# Mutating a nanobody against an HxlR family regulator

The target was an HxlR family transcriptional regulator from Bacteroidota, possibly a single domain of it: MEPHRSFCPVNLMVEVVGDKWSLLVLRDMIFYNRRHFNELLRLSEEKIASNILRDRLAMLEKEGMVTKAKAPEETHKQKVTYSLTEKSIDLLPIIMEIIAWSAKYEPVDRERYKTALDLRASGPEGLAAFRRKLLHEHVDVNKA

The starting nanobody, numbered sequentially rather than by an antibody scheme, was: EVQLVESGGGLVQAGGSLRLSCVASGITIKNYNLAWYRQPPGNERDWVATILLGYASYADSVKGRFTVSRDNAKNTLYLQMNSLEPEDTATYYCWDESRQIWGQGTLVTVSS

Predicted starting complex, target first:
């Protein structure tokens, strides 16, 4: 059993998404529906390196944050589809609070990211609807 | 090849309505972050509306008058524009934020 550094709830979260990349990979899956390695690599706004992306996706899979599978119609030897899990989708309220914090203290491009700001402002009903669509597209379709 | 093609632009009198279409080919638009932008004559492109997994967000200048939607079966993004004003005159562009792809644009002219 690999021990956690501590069982503090904050530390437990940091051990999963506290590096510079893991939360951004999940962001790209949640908000941009990027579900393939090449999409996550090529379209990374922060320019993630391929070895780092590979390591982060492996860690996220090990932590139950993503799953991977070949779809029946995908015949490419190296094409794998990544899916979010309920565990990673439940980061959505936390991501909304990160957005609020950044909008208060950091130089957010408010015009470019207005949709994320407006989603947070839509309140619990808007977030619940968004969460249901993520569950449907990533979790429910993978039941087999 | 991947492309987004806008249509439905034209000349309309103030107070009128238009429906713009953006048809995607070579890619699916389902579940992707899609937007409409517009470029008024002699100005920069301005954001108009975004649709993200069915959640729609609008610029303050068009809120209540414009509606963004999509039809996944037709692989088409729509912008319904009501109560048009001369200030809405612009070239309207479809934007796939998820994949960073622009359409070609369609011109809307609103006369007094």
């Amino acid at each position: 059993m690999e021990p956690h550094r501590s069982f503090c709830p904050v530390n437990l979260m940091v051990e999963v998404v506290g590096d510079k990349w893991s939360l951004l990979v999940l962001r790209d899956m949640i908000f941009y529906n990027r579900r393939h390695f090449n999409e996550l690599l090529r379209l990374s706004e922060e320019k993630i390196a391929s070895n780092i992306l590979r390591d982060r996706l492996a860690m996220l899979e090990k932590e139950g944050m993503v799953t991977k599978a070949k779809a029946p119609e995908e015949t490419h030897k190296q094409k794998v589809t990544y899916s979010l899990t309920e565990k990673s989708i439940d980061l959505l309220p936390i991501i909304m609070e990160i957005i609020a914090w950044s909008a208060k203290y950091e130089p957010v491009d408010r015009e470019r990211y207005k949709t994320a700001l407006d989603l947070r402002a839509s309140g619990p009903e808007g977030l619940a609807a968004f969460r249901r669509k993520l569950l449907h597209e990533h979790v429910d379709v993978n039941k087999a | 090849e991947v492309q987004l093609v806008e249509s439905g632009g034209g000349l309309v009198q103030a107070g009128g309505s238009l429906r713009l279409s953006c048809v995607a080919s070579g890619i699916t638009i389902k579940n992707y972050n899609l937007a409409w932008y517009r470029q008024p004559p002699g100005n920069e492109r301005d954001w108009v509306a975004t649709i993200l997994l069915g959640y729609a967000s609008y610029a303050d200048s068009v809120k209540g008058r414009f509606t963004v939607s999509r039809d996944n079966a037709k692989n088409t993004l729509y912008l319904q524009m009501n109560s048009l004003e001369p200030e809405d005159t612009a070239t309207y562009y479809c934007w796939d934020e998820s994949r960073q792809i622009w359409g070609q644009g369609t011109l809307v002219t609103v006369s007094s």

All structures and effects on binding were predicted by computer, not measured.

## N31K and S57A

The first candidate, N31K with S57A, was predicted to bind worse than the starting design, which served as the reference. Binder N31 had hydrogen-bonded to target E137, and binder S57 to target D118. Alanine lacks the hydroxyl for the latter bond, but the candidate could not be placed reliably and neither mutation could be singled out.

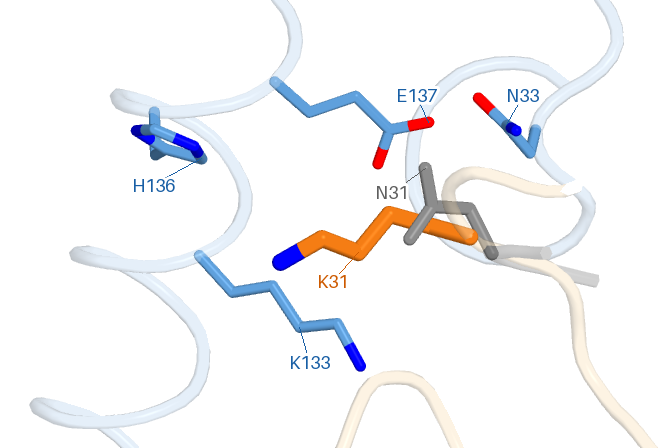
N31K near target N33, K133 and E137, with the old side chain gray, the new one orange and target residues blue. The close-ups each come from a single predicted structure, whose polar contacts are dashed; the text goes by what most predictions agree on, which may be fewer bonds.

## E97Q and S98W

The calculation disfavored E97Q with S98W. In CDR3, E97 had formed a salt bridge with target R112, while S98 lay against target Y32 and hydrogen-bonded to its backbone. The binding mode became uncertain, perhaps through lost charge or added bulk.

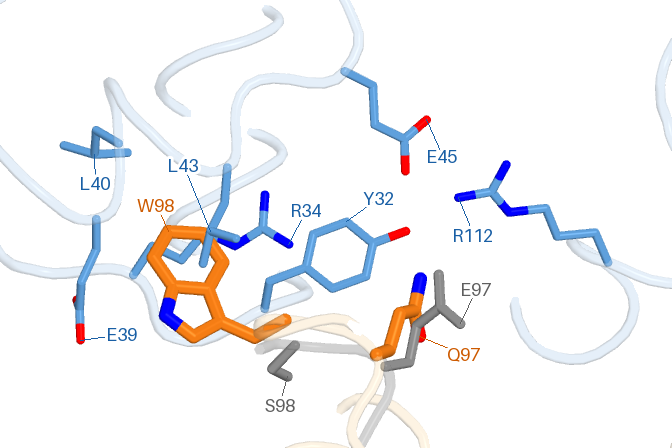
E97Q and S98W, overlaid on the earlier pose, near target Y32, R34 and R112.

## S98Q

S98Q alone was inferior by the score and gave no dependable model of the complex. Glutamine can still form hydrogen bonds, so the result suggested that serine's short reach mattered beside the backbone of target Y32 and R34.

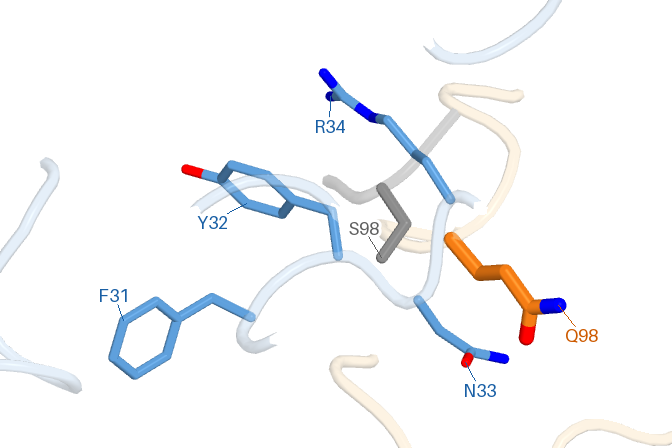
S98Q beside target Y32, N33 and R34.

## K30H and N33D

Combining K30H and N33D in CDR1 gave a candidate predicted to bind worse, with an unresolved orientation. Binder K30 had only grazed target N33 and E137, and binder N33 was similarly peripheral to target F31 and Y32. These faint contacts did not explain the result.

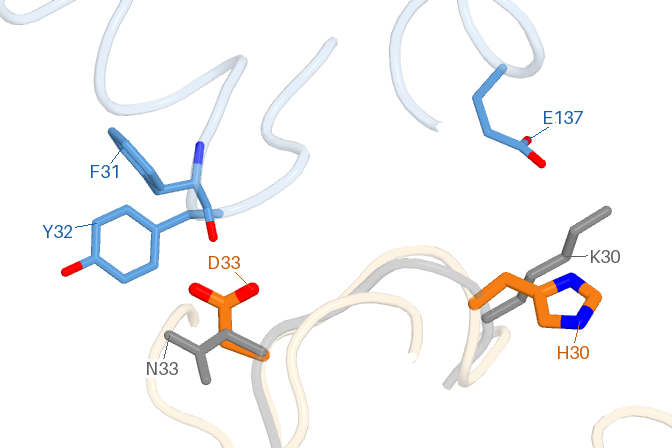
K30H and N33D, overlaid on the earlier pose, near target F31, Y32 and E137.

## L52N and E97F

L52N with E97F was disfavored by the calculation. Binder L52, in CDR2, had rested against target F31, T115 and F130, a largely nonpolar patch that probably suits asparagine poorly. E97F also removed the charge that paired with target R112. No reliable arrangement emerged.

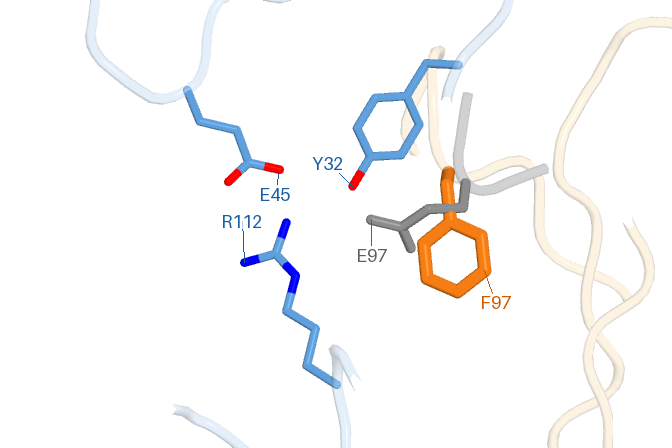
E97F, overlaid on the earlier pose, near target Y32, E45 and R112.

## L52F and L53P

The candidate carrying L52F and L53P was predicted to bind worse. Binder L53 had contacted target F130, K133 and L134, with a backbone hydrogen bond to K133. Proline restricts the backbone and lacks an amide hydrogen, while phenylalanine might have crowded position 52. Either could explain the uncertain placement.

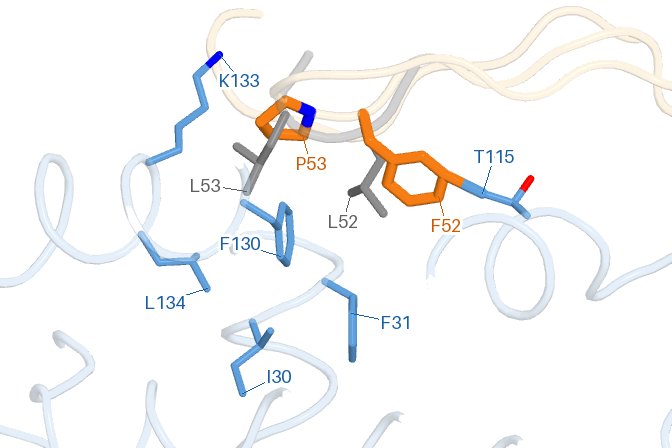
L52F and L53P among target F31, F130, K133 and L134.

## S57L

By the score, the single mutation S57L was inferior. The binder's serine had fitted against target T115 and D118, hydrogen-bonding to the aspartate. Leucine is larger and cannot make that bond, which probably explained why no convincing complex was modelled.

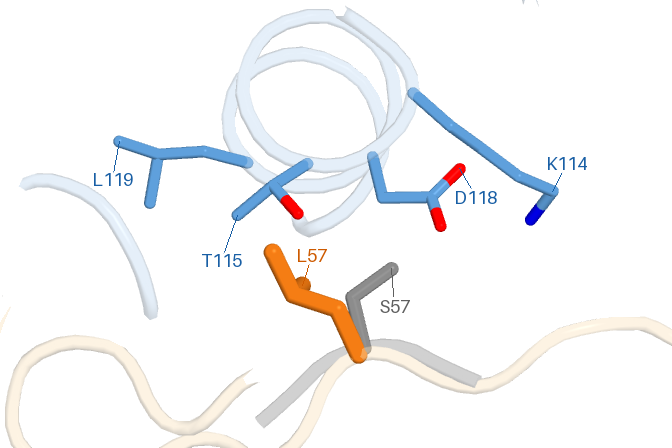
S57L, overlaid on the earlier pose, beside target T115 and D118.

## N31H and S57P

N31H with S57P was disfavored, and its position on the target was unclear. The mutations replaced the binder's hydrogen-bond partners for target E137 and D118. Every candidate lacking the S57 hydroxyl had fared worse, although histidine may also have contributed here.

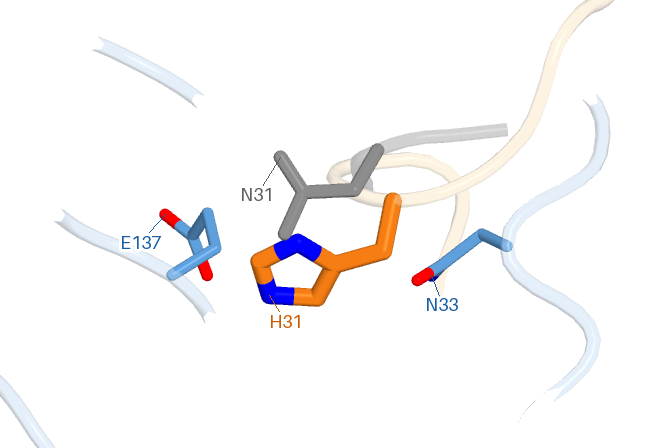
N31H, overlaid on the earlier pose, near target N33 and E137.

## Q100R

Q100R was predicted to bind better and became the reference. At this CDR3 position, glutamine had only brushed target L43. Arginine lay against L43, hydrogen-bonded to its backbone and formed a salt bridge with target E45. Its length and charge apparently outweighed the nearby positive charge of target R34.

Elsewhere, binder Y32 gained hydrogen bonds to the backbone of target M29 and I30, while binder N31 and T50 lost theirs to target E137 and T115.

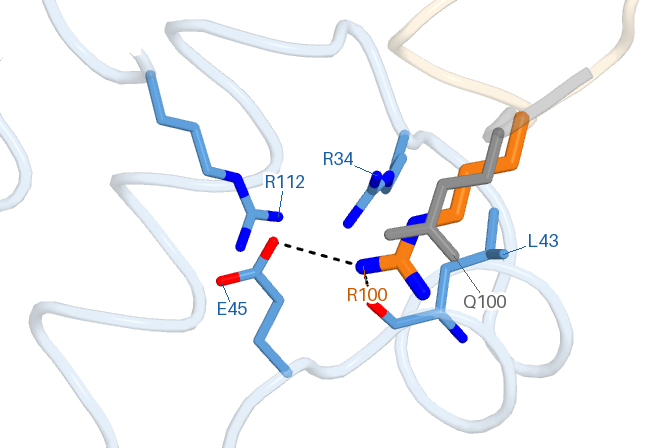
Q100R among target R34, L43, E45 and R112.

## L52N and Y58M

Against this reference, L52N with Y58M was inferior by the score. Binder N52 kept none of leucine's steady contacts with target F31, T115 and F130, whereas position 58 only skimmed target K114 before and after. Lost nonpolar packing was the likelier cause, although CDR1 contacts also rearranged.

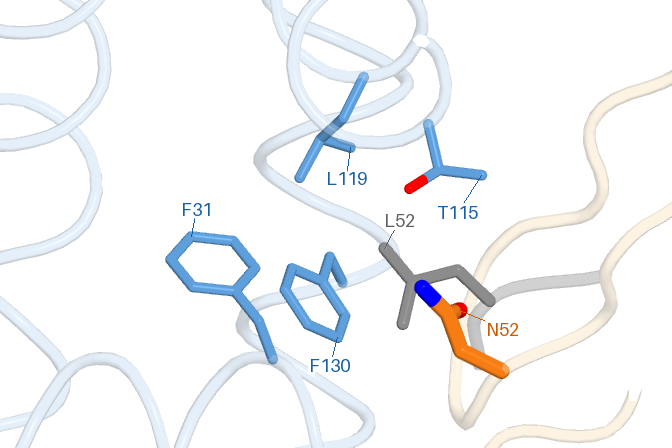
L52N near target F31, T115 and F130.

## Y32F and R99T

Y32F with R99T was predicted to bind far worse and could not be positioned with confidence. Phenylalanine lacks the hydroxyl of binder Y32, which had hydrogen-bonded to the backbone of target M29 and I30. Threonine could not preserve the salt bridge from binder R99 to target E39. Either loss may have mattered.

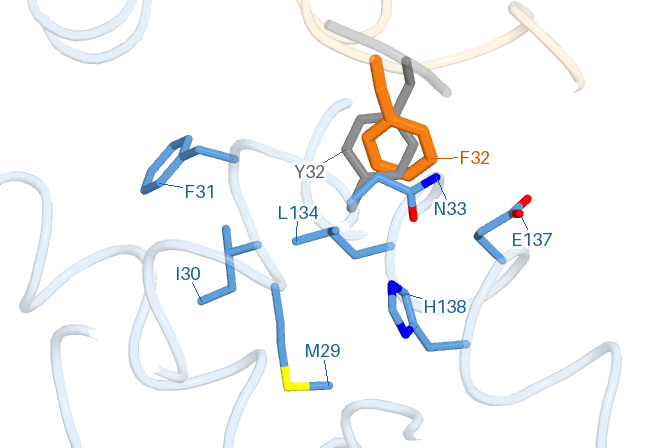
Y32F near target M29, I30, F31 and N33.

## K30R and N33A

The calculation favored K30R with N33A, and both were carried forward. Binder K30 had made a backbone hydrogen bond to target N33; arginine instead formed a salt bridge with target E137. Binder A33 still touched target Y32 but lost asparagine's hydrogen bond to the backbone of target F31.

Binder N31 also regained its bond to E137, while binder Y32 left target M29 and I30. Better engagement of E137 was a plausible explanation, but neither mutation was tested alone.

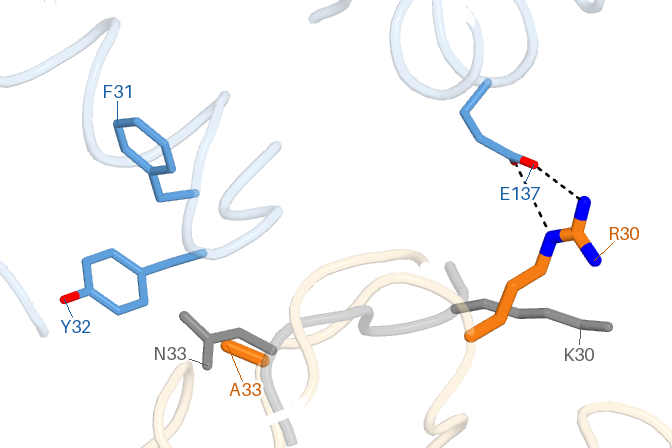
K30R and N33A with target F31, Y32 and E137.

## N31Y and S98E

N31Y with S98E was strongly disfavored, leaving no trustworthy binding mode. Tyrosine replaced the compact binder N31 between target N33 and E137. Glutamate brought length and charge to the serine site beside target Y32. As with tryptophan and glutamine, a larger residue at 98 may not have fitted.

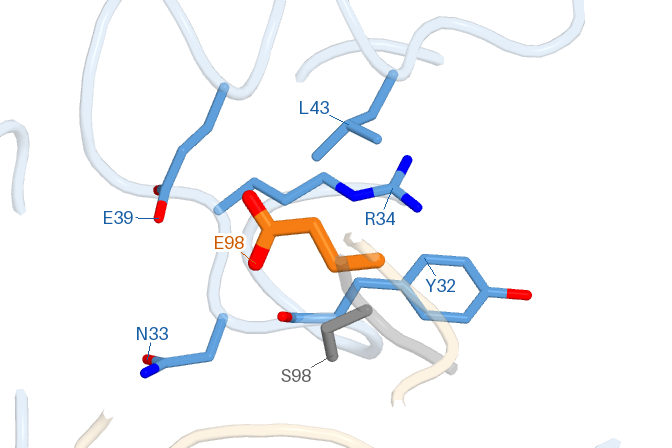
S98E, overlaid on the earlier pose, near target Y32, R34 and E39.

## N31K and Y58N

The pair N31K and Y58N was far inferior by the score. Binder K31 made a backbone hydrogen bond to target N33 but lost asparagine's contacts with target E137, despite its complementary charge. Binder N58 kept the backbone bond to target K114. Losing the E137 contacts may have contributed, as may other shifts: binder Y32 lost its bond to target E39, and binder R70 approached the like-charged target K133.

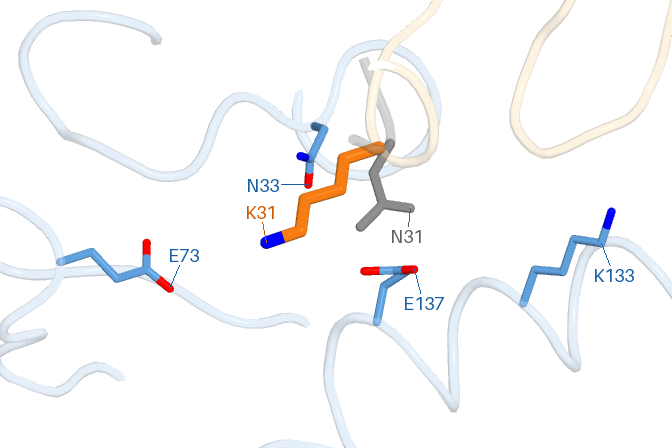
N31K near target N33, K133 and E137.

## L52N and Y55F

L52N with Y55F was predicted to bind much worse, with no well-defined complex. Binder Y55 had lain along target T115, D118, L119 and S122, hydrogen-bonding to the backbone of D118 and L119. Phenylalanine removed its hydroxyl, but L52N, which had already appeared in poorer candidates, was also a plausible cause.

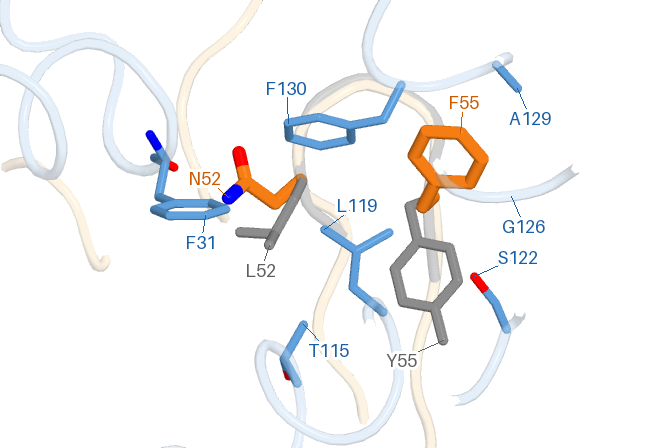
L52N and Y55F, overlaid on the earlier pose, near target F31, T115, L119 and F130.

## Y55F and A56I

Y55F with A56I was superior by the score and became the reference. Binder F55 gave up tyrosine's hydrogen bonds but retained its packing and added contact with target F130. Position 56 made no persistent target contact as either residue, so any effect was presumably indirect. The hydroxyl at 55 was dispensable here, pointing to L52N as the preceding candidate's main problem.

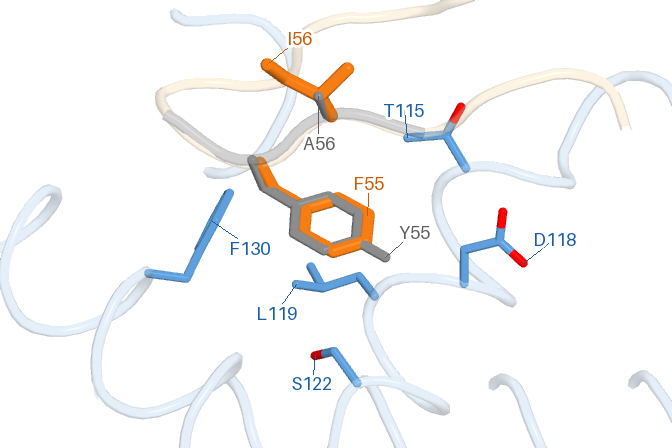
Y55F and A56I near target D118, L119, S122 and F130.

## F55Y and R100Q

The reversions F55Y and R100Q were disfavored by the calculation. Binder Y55 kept the ring's contacts and added a hydrogen bond to the backbone of target D118. Binder Q100 lost arginine's interactions with target L43 and E45. Given the result for Q100R alone, that loss was the likelier explanation.

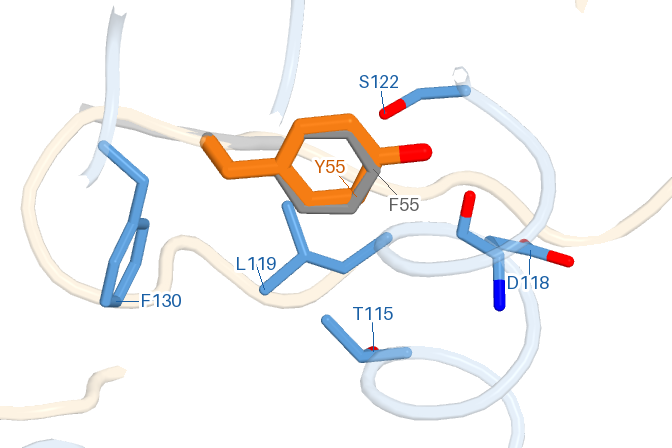
F55Y beside target D118, L119 and F130.

## Y32I and R100N

Y32I with R100N was predicted to bind far worse, and its placement was doubtful. Isoleucine could not reproduce the hydrogen bond from binder Y32 to target E39. Asparagine, short and neutral, could not replace the salt bridge from binder R100 to target E45. Their separate effects were unresolved.

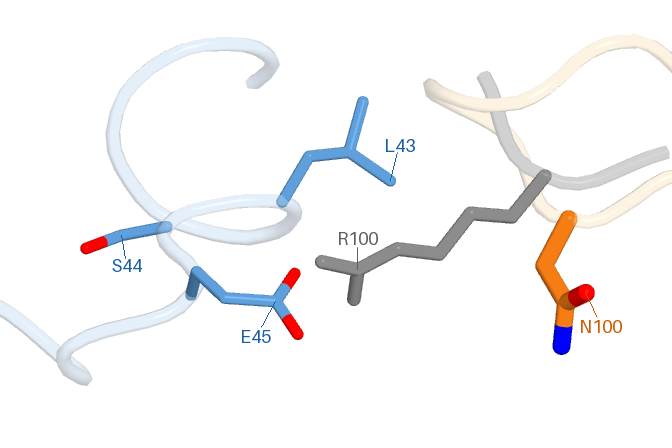
R100N, overlaid on the earlier pose, near target L43, S44 and E45.

## The resulting design

The best design carried K30R, N33A, Y55F, A56I and Q100R. It was predicted to bind far better than the start, with a confidently modelled interface.

Its sequence was: EVQLVESGGGLVQAGGSLRLSCVASGITIRNYALAWYRQPPGNERDWVATILLGFISYADSVKGRFTVSRDNAKNTLYLQMNSLEPEDTATYYCWDESRRIWGQGTLVTVSS

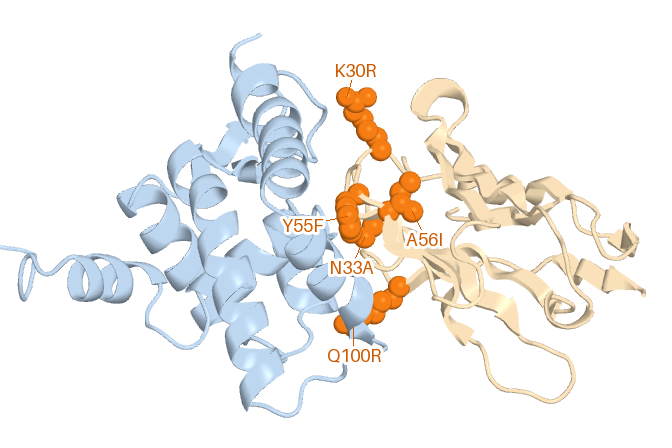
The final complex, with the target pale blue, the binder pale orange and the mutated side chains as orange spheres.

## What the predictions favored

The predictions favored nonpolar packing from CDR2: leucines at binder positions 52 and 53 against the patch around target F130, and an aromatic ring at 55 along target L119. Small hydrogen-bonding serines suited binder position 57, beside target D118, and position 98, beside target Y32.

Around these contacts, the calculation favored partners for the target's glutamates. The clearest was binder R100, reaching target L43 and E45. Binder R30 and N31 facing target E137, and binder Y32 facing target E39, had support only from combined mutations.

The predictions argued against larger side chains at binder positions 57 and 98, asparagine at 52 and shorter neutral residues at 100. Candidates replacing binder N31, Y32 or E97 also fared worse, though always alongside another mutation.